# Design review: an antibody Fv against a DUF1858 domain-containing protein

The target was a DUF1858 domain-containing protein from Bacillota.

Target sequence: MDQIIIASNTSVYELVNKYPQILEIMVDLGFKDIVKPGILQTMGKVMTLEKGAKMKKIAWEEIVNKFEAKGFSIV

Starting Fv, numbered sequentially along each chain: VH: EVQLVESGAEVKKPGSSVKVSCMASGGNFSKYTFSWVRQAPGQGLEWMGGILPRYGAENYAQKFQGRVTITADASTSTVYMELSSLRSEDTAVYYCAREAWTGGGGYIGGAMDVWGQGTTVTVSS VL: QSALTQPASLSGSPGQSITISCSGSSSDIGDDNYVSWYQQHPGKAPKLIIYDVSKRPSGVSDRLSGSKSGTTASLTISGLQAEDEADYYCSSLTKLGYYVFGGGTKLTVL

Here is the predicted structure of the unmutated complex.
Amino acid sequence: MDQIIIASNTSVYELVNKYPQILEIMVDLGFKDIVKPGILQTMGKVMTLEKGAKMKKIAWEEIVNKFEAKGFSIV
Amino acid sequence: EVQLVESGAEVKKPGSSVKVSCMASGGNFSKYTFSWVRQAPGQGLEWMGGILPRYGAENYAQKFQGRVTITADASTSTVYMELSSLRSEDTAVYYCAREAWTGGGGYIGGAMDVWGQGTTVTVSS
Amino acid sequence: QSALTQPASLSGSPGQSITISCSGSSSDIGDDNYVSWYQQHPGKAPKLIIYDVSKRPSGVSDRLSGSKSGTTASLTISGLQAEDEADYYCSSLTKLGYYVFGGGTKLTVL
Repeated sequence: MDQIIIASNTSVYELVNKYPQILEIMVDLGFKDIVKPGILQTMGKVMTLEKGAKMKKIAWEEIVNKFEAKGFSIV
Repeated sequence: EVQLVESGAEVKKPGSSVKVSCMASGGNFSKYTFSWVRQAPGQGLEWMGGILPRYGAENYAQKFQGRVTITADASTSTVYMELSSLRSEDTAVYYCAREAWTGGGGYIGGAMDVWGQGTTVTVSS
Repeated sequence: QSALTQPASLSGSPGQSITISCSGSSSDIGDDNYVSWYQQHPGKAPKLIIYDVSKRPSGVSDRLSGSKSGTTASLTISGLQAEDEADYYCSSLTKLGYYVFGGGTKLTVL
């Protein structure tokens, strides 16, 4: 059981740069704008999972559960 | 390594549309962002838009919003750009170009590292 | 937004250094923007020579260097050679996720 620890206030850009599989998790959760050309390198630098959850009105537990299922522990 | 080969030159009438293709060889087509950049005779480079084929996700320059459509076919590793309602000022060389990154450590982005040879589109009455 | 501003032409002699400027608004070419430079010889596609402000792709001579201060990026070519005679374009990924290009600089080596 090898959970990778990530912080909830890390930028989406940093998360995806370090762990590319996070991009797929975010798309599956409904964060589809992040994959438009140019967006990850710009707006993704100021976006966090916390901010995205609030904007999309996705329950934080849903995000945590999805990430844990993929081997990520959010702290 | 990666090569981008574009379709042949086109001569079009005003008001028509043109669809240029760009076939990528070598590797993970779906993981890279592809852009279209045009250059009118004696003029500079102008970004039109791009696509990330894995997700079919597109972005367009405001100037071309509504006239340009960029699509991709992963089965043929080909990106397309269609420009509608052509005018004489659309006469240009149309380049496809690839960004090196869509995610991963050592991120490289914000630049086009592989370019096609260019497709000349001439719009004349 | 306007294209990035470059001088239309510059010239230099073999062996000299030359610097090409590229200026824009803070939204187009500010502190956090990616900046790239392209070299284009007549009849050829552009070639990436600088990315992320100052980084060189593999195979690009260390005679070429890039920098940025405020809203102005610079490309410096040292030890000018005849093959450096070309058009040079800067480009930036703007804060809105769009690319913009400079108007281009024709560099002549005399």

All structures and outcomes here were predicted by computation, and none was checked by experiment.

## Round 1

With VH N59->K in CDR-H2 and VH Y107->H in CDR-H3, the complex was predicted to be looser than the parent's. N59 had rested against target P37 and hydrogen-bonded to its backbone, while Y107 only grazed target N17. The variant could not be placed reliably. Losing the short amide's backbone bond was a plausible cause, though neither substitution was tried alone.

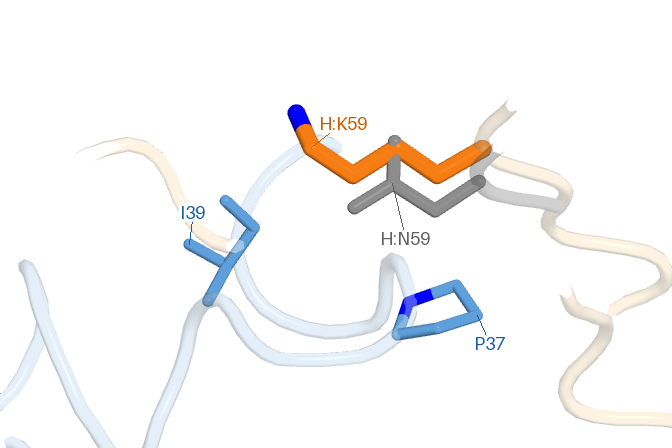
VH N59->K near target P37 and I39, with the old side chain gray, the new one orange and target residues blue. Only one of the repeated predictions is pictured each time, with dashes for its possible hydrogen bonds; some don't hold up in repeat predictions, and the text doesn't count them.

## Round 2

Following VH L52->V in CDR-H2, the binder was expected to hold the target about as tightly as the parent. Leucine had leaned on target V35, and the shorter valine met target P37 instead. One nonpolar contact apparently replaced another of similar worth, and leucine was kept.

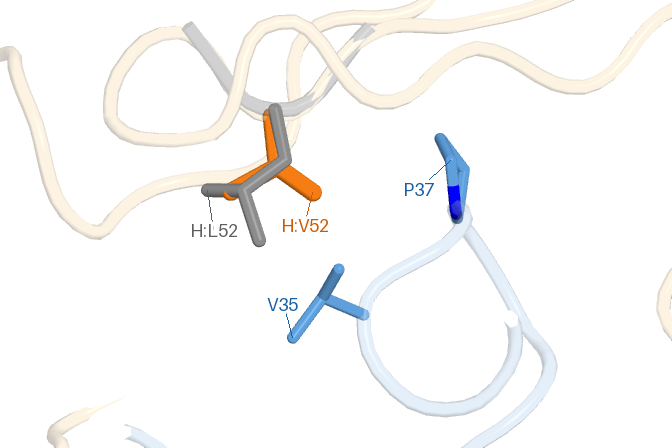
VH L52->V beside target V35 and P37.

## Round 3

Engineered into the parent, VH G50->Y and L52->I in CDR-H2, with VL Y34->K in CDR-L1, greatly loosened predicted binding. No dependable pose emerged. Y34 had lain against target Q41 and K45 and hydrogen-bonded to Y13 and K45, so lysine removed a ring and brought positive charge near a target lysine. Tyrosine at position 50 may also have crowded target P37, while isoleucine at 52, beside target V35, was chemically milder.

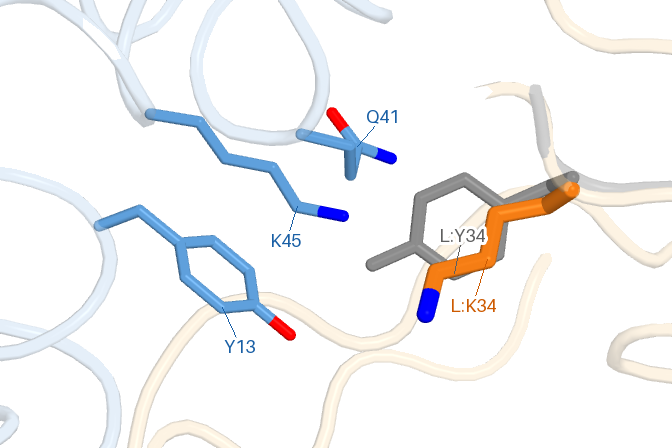
VL Y34->K overlaid on the parent's pose, with target Y13, Q41 and K45.

## Round 4

The modelled complex bearing VL G97->S in CDR-L3 was about as tight as the parent's. Glycine had skimmed target P37, G38 and T42; serine settled against G38 and I39 and hydrogen-bonded to T42. The cost of stripping water from the hydroxyl may have cancelled these gains. The substitution was not retained.

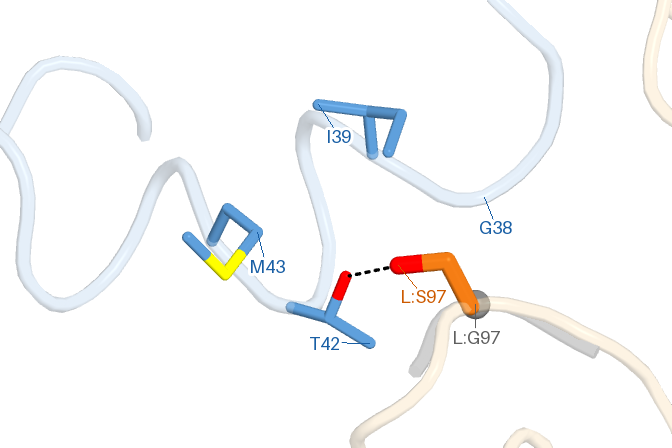
VL G97->S with target G38, I39, T42 and M43.

## Round 5

After VH A57->I and E58->I in CDR-H2 and VH Y107->S in CDR-H3, the Fv was predicted to bind far less tightly. A57 had fitted against target V35 and K36, E58 had brushed K36 and P37, and Y107 had just reached N17. A branched side chain may have been too bulky at position 57, but without a trustworthy pose the cause remained open.

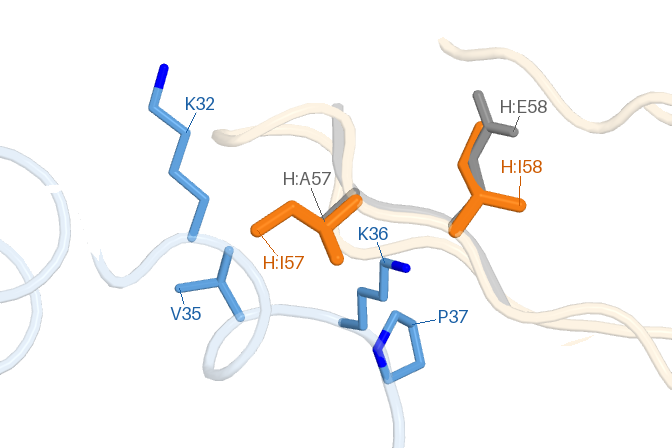
VH A57->I and E58->I overlaid on the parent's pose, with target K32, V35, K36 and P37.

## Round 6

Introduced alone, VL Y34->F in CDR-L1 tightened predicted binding, and the variant became the parent. Phenylalanine gave up the hydrogen bonds to target Y13 and K45 but kept the ring against Q41 and K45 and added contact with Y13. The VL D32 backbone gained a hydrogen bond to target K45, while VH A57 lost contact with target K36. The site appeared to value the ring over the hydroxyl, perhaps because K45 could find another polar partner.

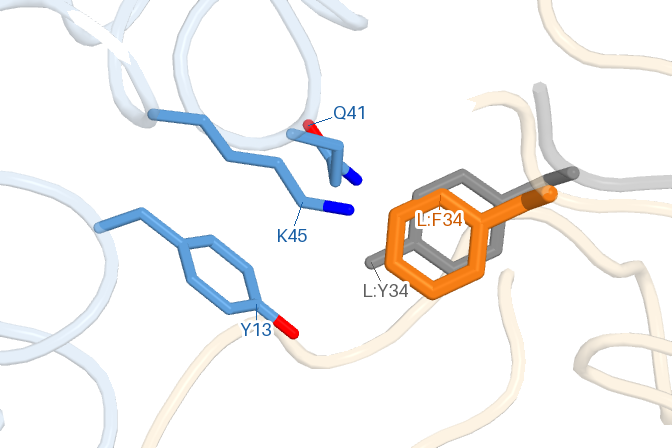
VL Y34->F among target Y13, Q41 and K45.

## Round 7

With VH Y55->D in CDR-H2 and VH E99->N and I108->T in CDR-H3, the computed complex was far looser than the parent's. Y55 had covered target V27 and V35, E99 had hydrogen-bonded to target Q41, and I108 had sat against target Y13 and N17. The variant's placement was uncertain. Smaller polar residues at 55 and 108 probably sacrificed nonpolar contact, and asparagine may have fallen short of Q41.

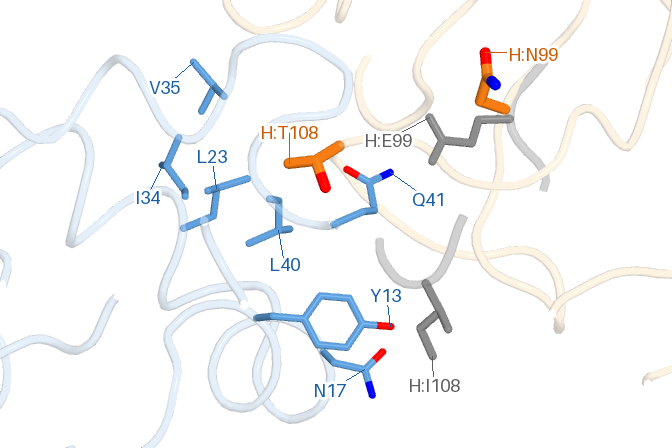
VH I108->T and E99->N overlaid on the parent's pose, with target residues including Y13, N17, L40 and Q41.

## Round 8

Following VH T33->H, G50->I and G109->R, in CDR-H1, H2 and H3 respectively, the binder was expected to bind much more weakly. T33 had pressed on target P37, with G50 just within reach of it, and G109 had grazed target Q41. No reliable pose was found. All three substitutions added bulk, so crowding, particularly around the rigid proline, was a reasonable inference.

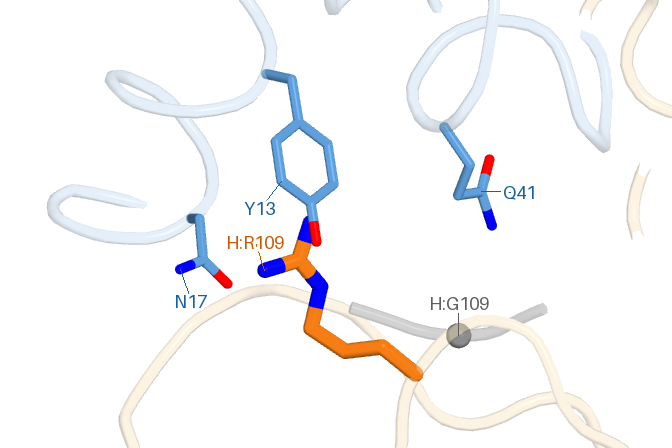
VH G109->R overlaid on the parent's pose, with target Y13, N17 and Q41.

## Round 9

Built into CDR-H2, VH G50->E, Y55->F and E58->G sharply weakened predicted binding. Y55 had contacted target V27 and V35, while G50 and E58 lay at the fringe of target P37. The variant had no convincing placement. Glutamate may have forced charge and bulk against the proline, and glycine may have made the loop too flexible. The effect of phenylalanine could not be separated from these.

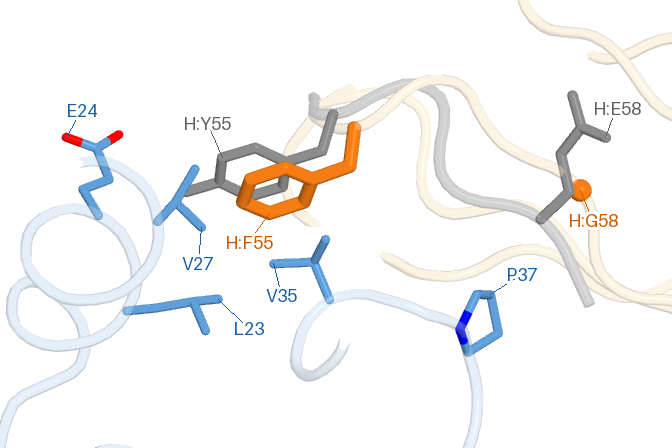
VH Y55->F and E58->G overlaid on the parent's pose, with target L23, E24, V27, V35 and P37.

## Round 10

The complex carrying VH A57->Y in CDR-H2, VH E99->T in CDR-H3 and VL T94->L in CDR-L3 was predicted to be much looser than the parent's. A57 had nestled against target V35, E99 had hydrogen-bonded to target Q41, and T94 had lightly touched target T42. New contacts could not be assigned with confidence. The result echoed earlier losses that enlarged A57 or shortened E99, without isolating either.

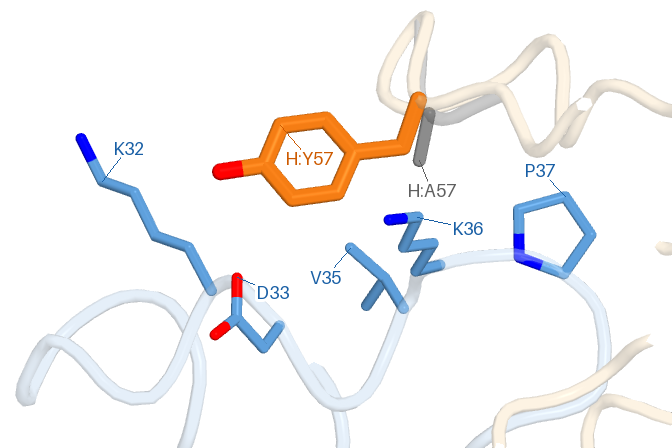
VH A57->Y near target K32, D33, V35, K36 and P37.

## Round 11

After VH I51->Y in CDR-H2 and VH G109->Q in CDR-H3, the Fv was predicted to bind more tightly, and both were carried forward. Position 51 stayed marginal to target P37. Where glycine had only brushed target Q41, glutamine lay against target Y13 and hydrogen-bonded to Y13 and N17, a good match for an amide. VH Y55 also reached target L23, although VH E99 lost its bond to Q41 and VH I108 its contact with N17. The contacts pointed to glutamine, but an indirect contribution from Y51 remained possible.

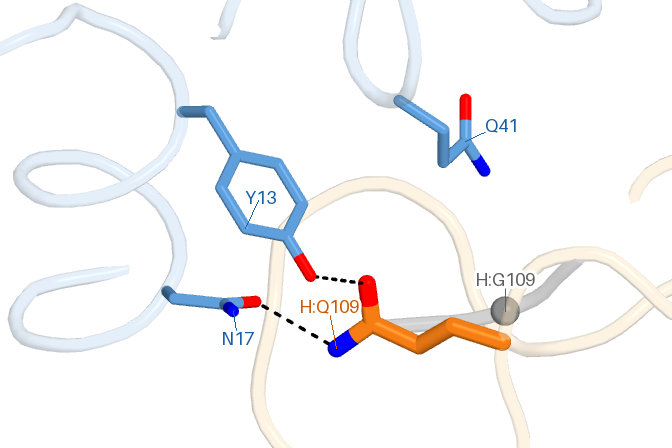
VH G109->Q with target Y13, N17 and Q41.

## Round 12

Placed in the parent, VH L52->Q and Y55->N in CDR-H2, with VL K95->N in CDR-L3, greatly loosened modelled binding. Y55 had spanned target L23, E24 and V35 and hydrogen-bonded to E24. L52 had only skimmed target V35 and P37, and K95 had bonded to target T42 through its backbone, which asparagine could in principle also do. Loss of the ring at 55 therefore seemed the likeliest cause, though no firm pose supported this.

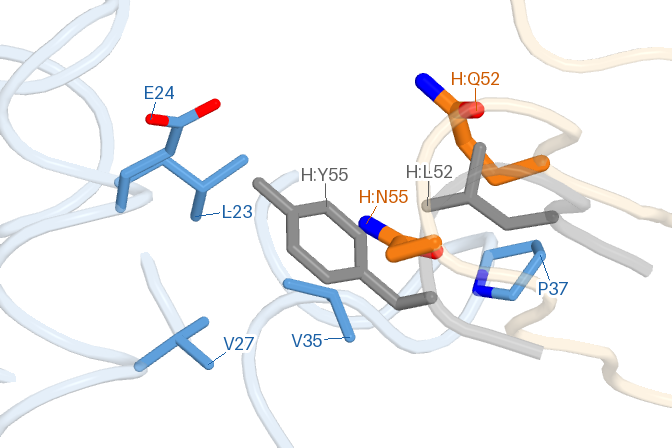
VH Y55->N and L52->Q with target L23, E24, V27, V35 and P37.

## Round 13

With VH Y55->W in CDR-H2 and VH G103->L and G104->L in CDR-H3, the predicted complex was tighter, and this variant became the parent. Tryptophan lost the hydrogen bond to target E24 but covered V27 as well as L23, E24 and V35, as might suit a broad ring on a largely nonpolar patch. G103 had made no steady contact and G104 had grazed target N17; both leucines merely brushed target P20, with L103 also near L23.

Elsewhere, VH E99 regained its bond to target Q41, VH W101 met L40 and VH Y107 met N17, while VH Q109 lost its bonds to Y13 and N17. The leucines may have reshaped CDR-H3, so the gain could not be credited to tryptophan alone.

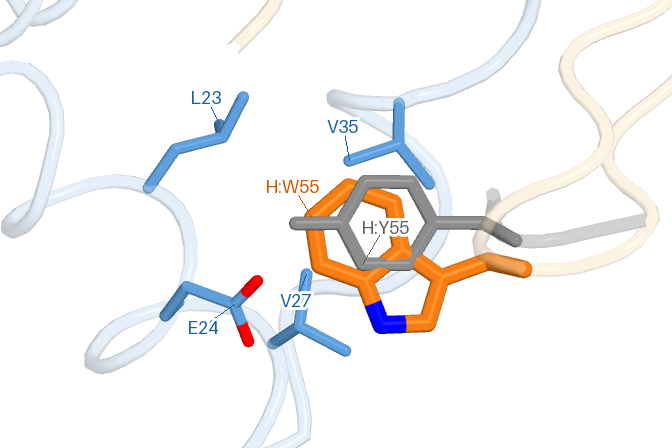
VH Y55->W with target L23, E24, V27 and V35.

## Round 14

Following VH A57->L and N59->Y in CDR-H2 and VL L93->I in CDR-L3, the binder was expected to hold the target far less tightly. The pose shifted. Position 57 moved from target V35 to K36, Y59 stayed against K36 and P37 without the bond to the P37 backbone, and position 93 left target G38, Q41 and T42 for P37.

VH E99, W101 and Y107 lost their respective contacts with target Q41, L40 and N17. New ones, from VH L52 to V35, VH W101 to L23 and VL D32 to T42, apparently did not compensate. Altered shapes along the target loop may have displaced the whole Fv.

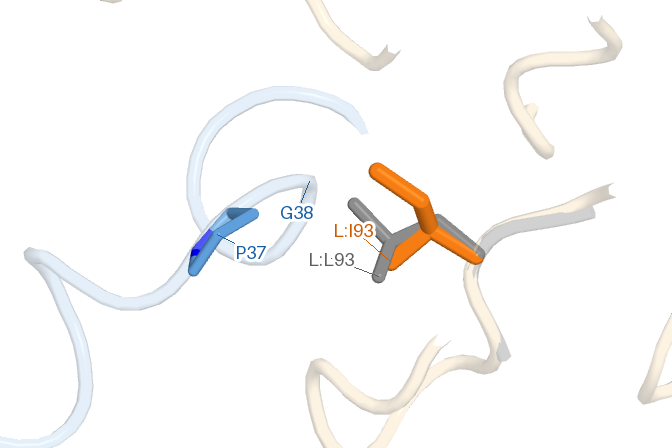
VL L93->I with target P37 and G38, the parent overlaid on the variant's pose.

## Round 15

Engineered into CDR-H3, VH Y107->N and I108->M loosened predicted binding. I108 had nestled among target Y13, V16, N17, L40 and Q41, its backbone hydrogen-bonded to Y13 and N17. Methionine retained only packing with Y13 and L40, and N107 lost tyrosine's contact with N17. VH Q109 also lost its backbone bond to target Q41, though VH L103 closed on target L23. Flexible methionine may have braced the loop less well than branched isoleucine.

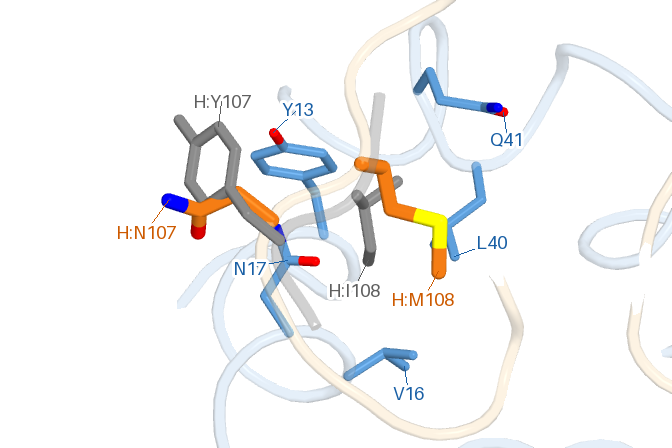
VH I108->M and Y107->N with target Y13, V16, N17, L40 and Q41.

## Round 16

The complex bearing only VH I108->Y in CDR-H3 was predicted to be looser than the parent's. Of isoleucine's contacts, tyrosine kept just the backbone bond to target Y13 and the packing against Q41. VH E99 lost its bond to target Q41, while VH W101 gained contact with target L23. This isolated substitution suggested that the site suited a compact aliphatic group better than a long, flat ring.

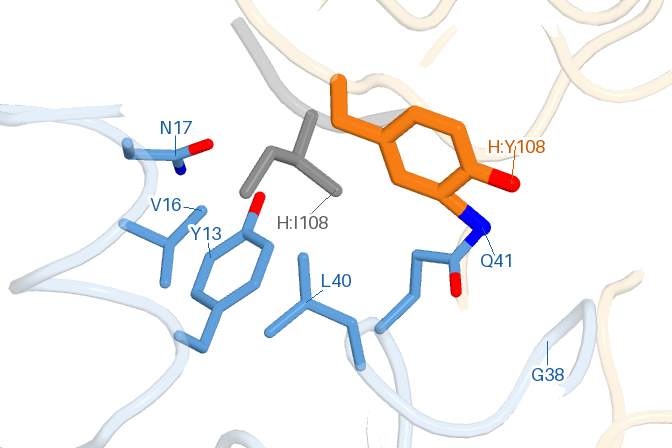
VH I108->Y with target Y13, V16, N17, G38, L40 and Q41.

## The resulting design and what the target favored

The best design came from round 13 and was predicted to bind far more tightly than the start. It carried VL Y34->F and VH I51->Y, Y55->W, G103->L, G104->L and G109->Q.

Final sequence: VH: EVQLVESGAEVKKPGSSVKVSCMASGGNFSKYTFSWVRQAPGQGLEWMGGYLPRWGAENYAQKFQGRVTITADASTSTVYMELSSLRSEDTAVYYCAREAWTLLGGYIQGAMDVWGQGTTVTVSS VL: QSALTQPASLSGSPGQSITISCSGSSSDIGDDNFVSWYQQHPGKAPKLIIYDVSKRPSGVSDRLSGSKSGTTASLTISGLQAEDEADYYCSSLTKLGYYVFGGGTKLTVL

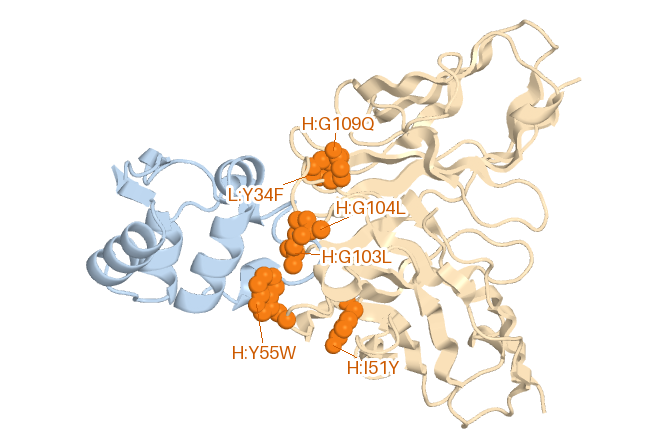
The whole final complex, with the target pale blue, the binder pale orange and side chains differing from the start as orange spheres.

The predictions favored well-fitted nonpolar side chains at three main positions: phenylalanine at VL 34 against target Y13, Q41 and K45; isoleucine at VH 108 among target Y13, V16, N17, L40 and Q41; and a broad aromatic at VH 55 over target L23, E24, V27 and V35. Single substitutions supported the first two, whereas the third rested on a combined change.

Along the target's V35 to T42 stretch, the favored design kept small residues at VH T33, G50 and A57, with VH W101 against L40 and VL L93 against G38, Q41 and T42. Its polar links included VH N59 to the P37 backbone, VH E99 to Q41 and a salt bridge from VH R54 to target E24.

The predictions disfavored tyrosine at VH 108. With less certainty, because these changes came in combinations, they also disfavored bulk at VH 50 or 57, replacing VH N59 or E99, small polar residues at VH 55, methionine or threonine at VH 108, and lysine at VL 34. An added hydrogen bond did not by itself ensure tighter predicted binding.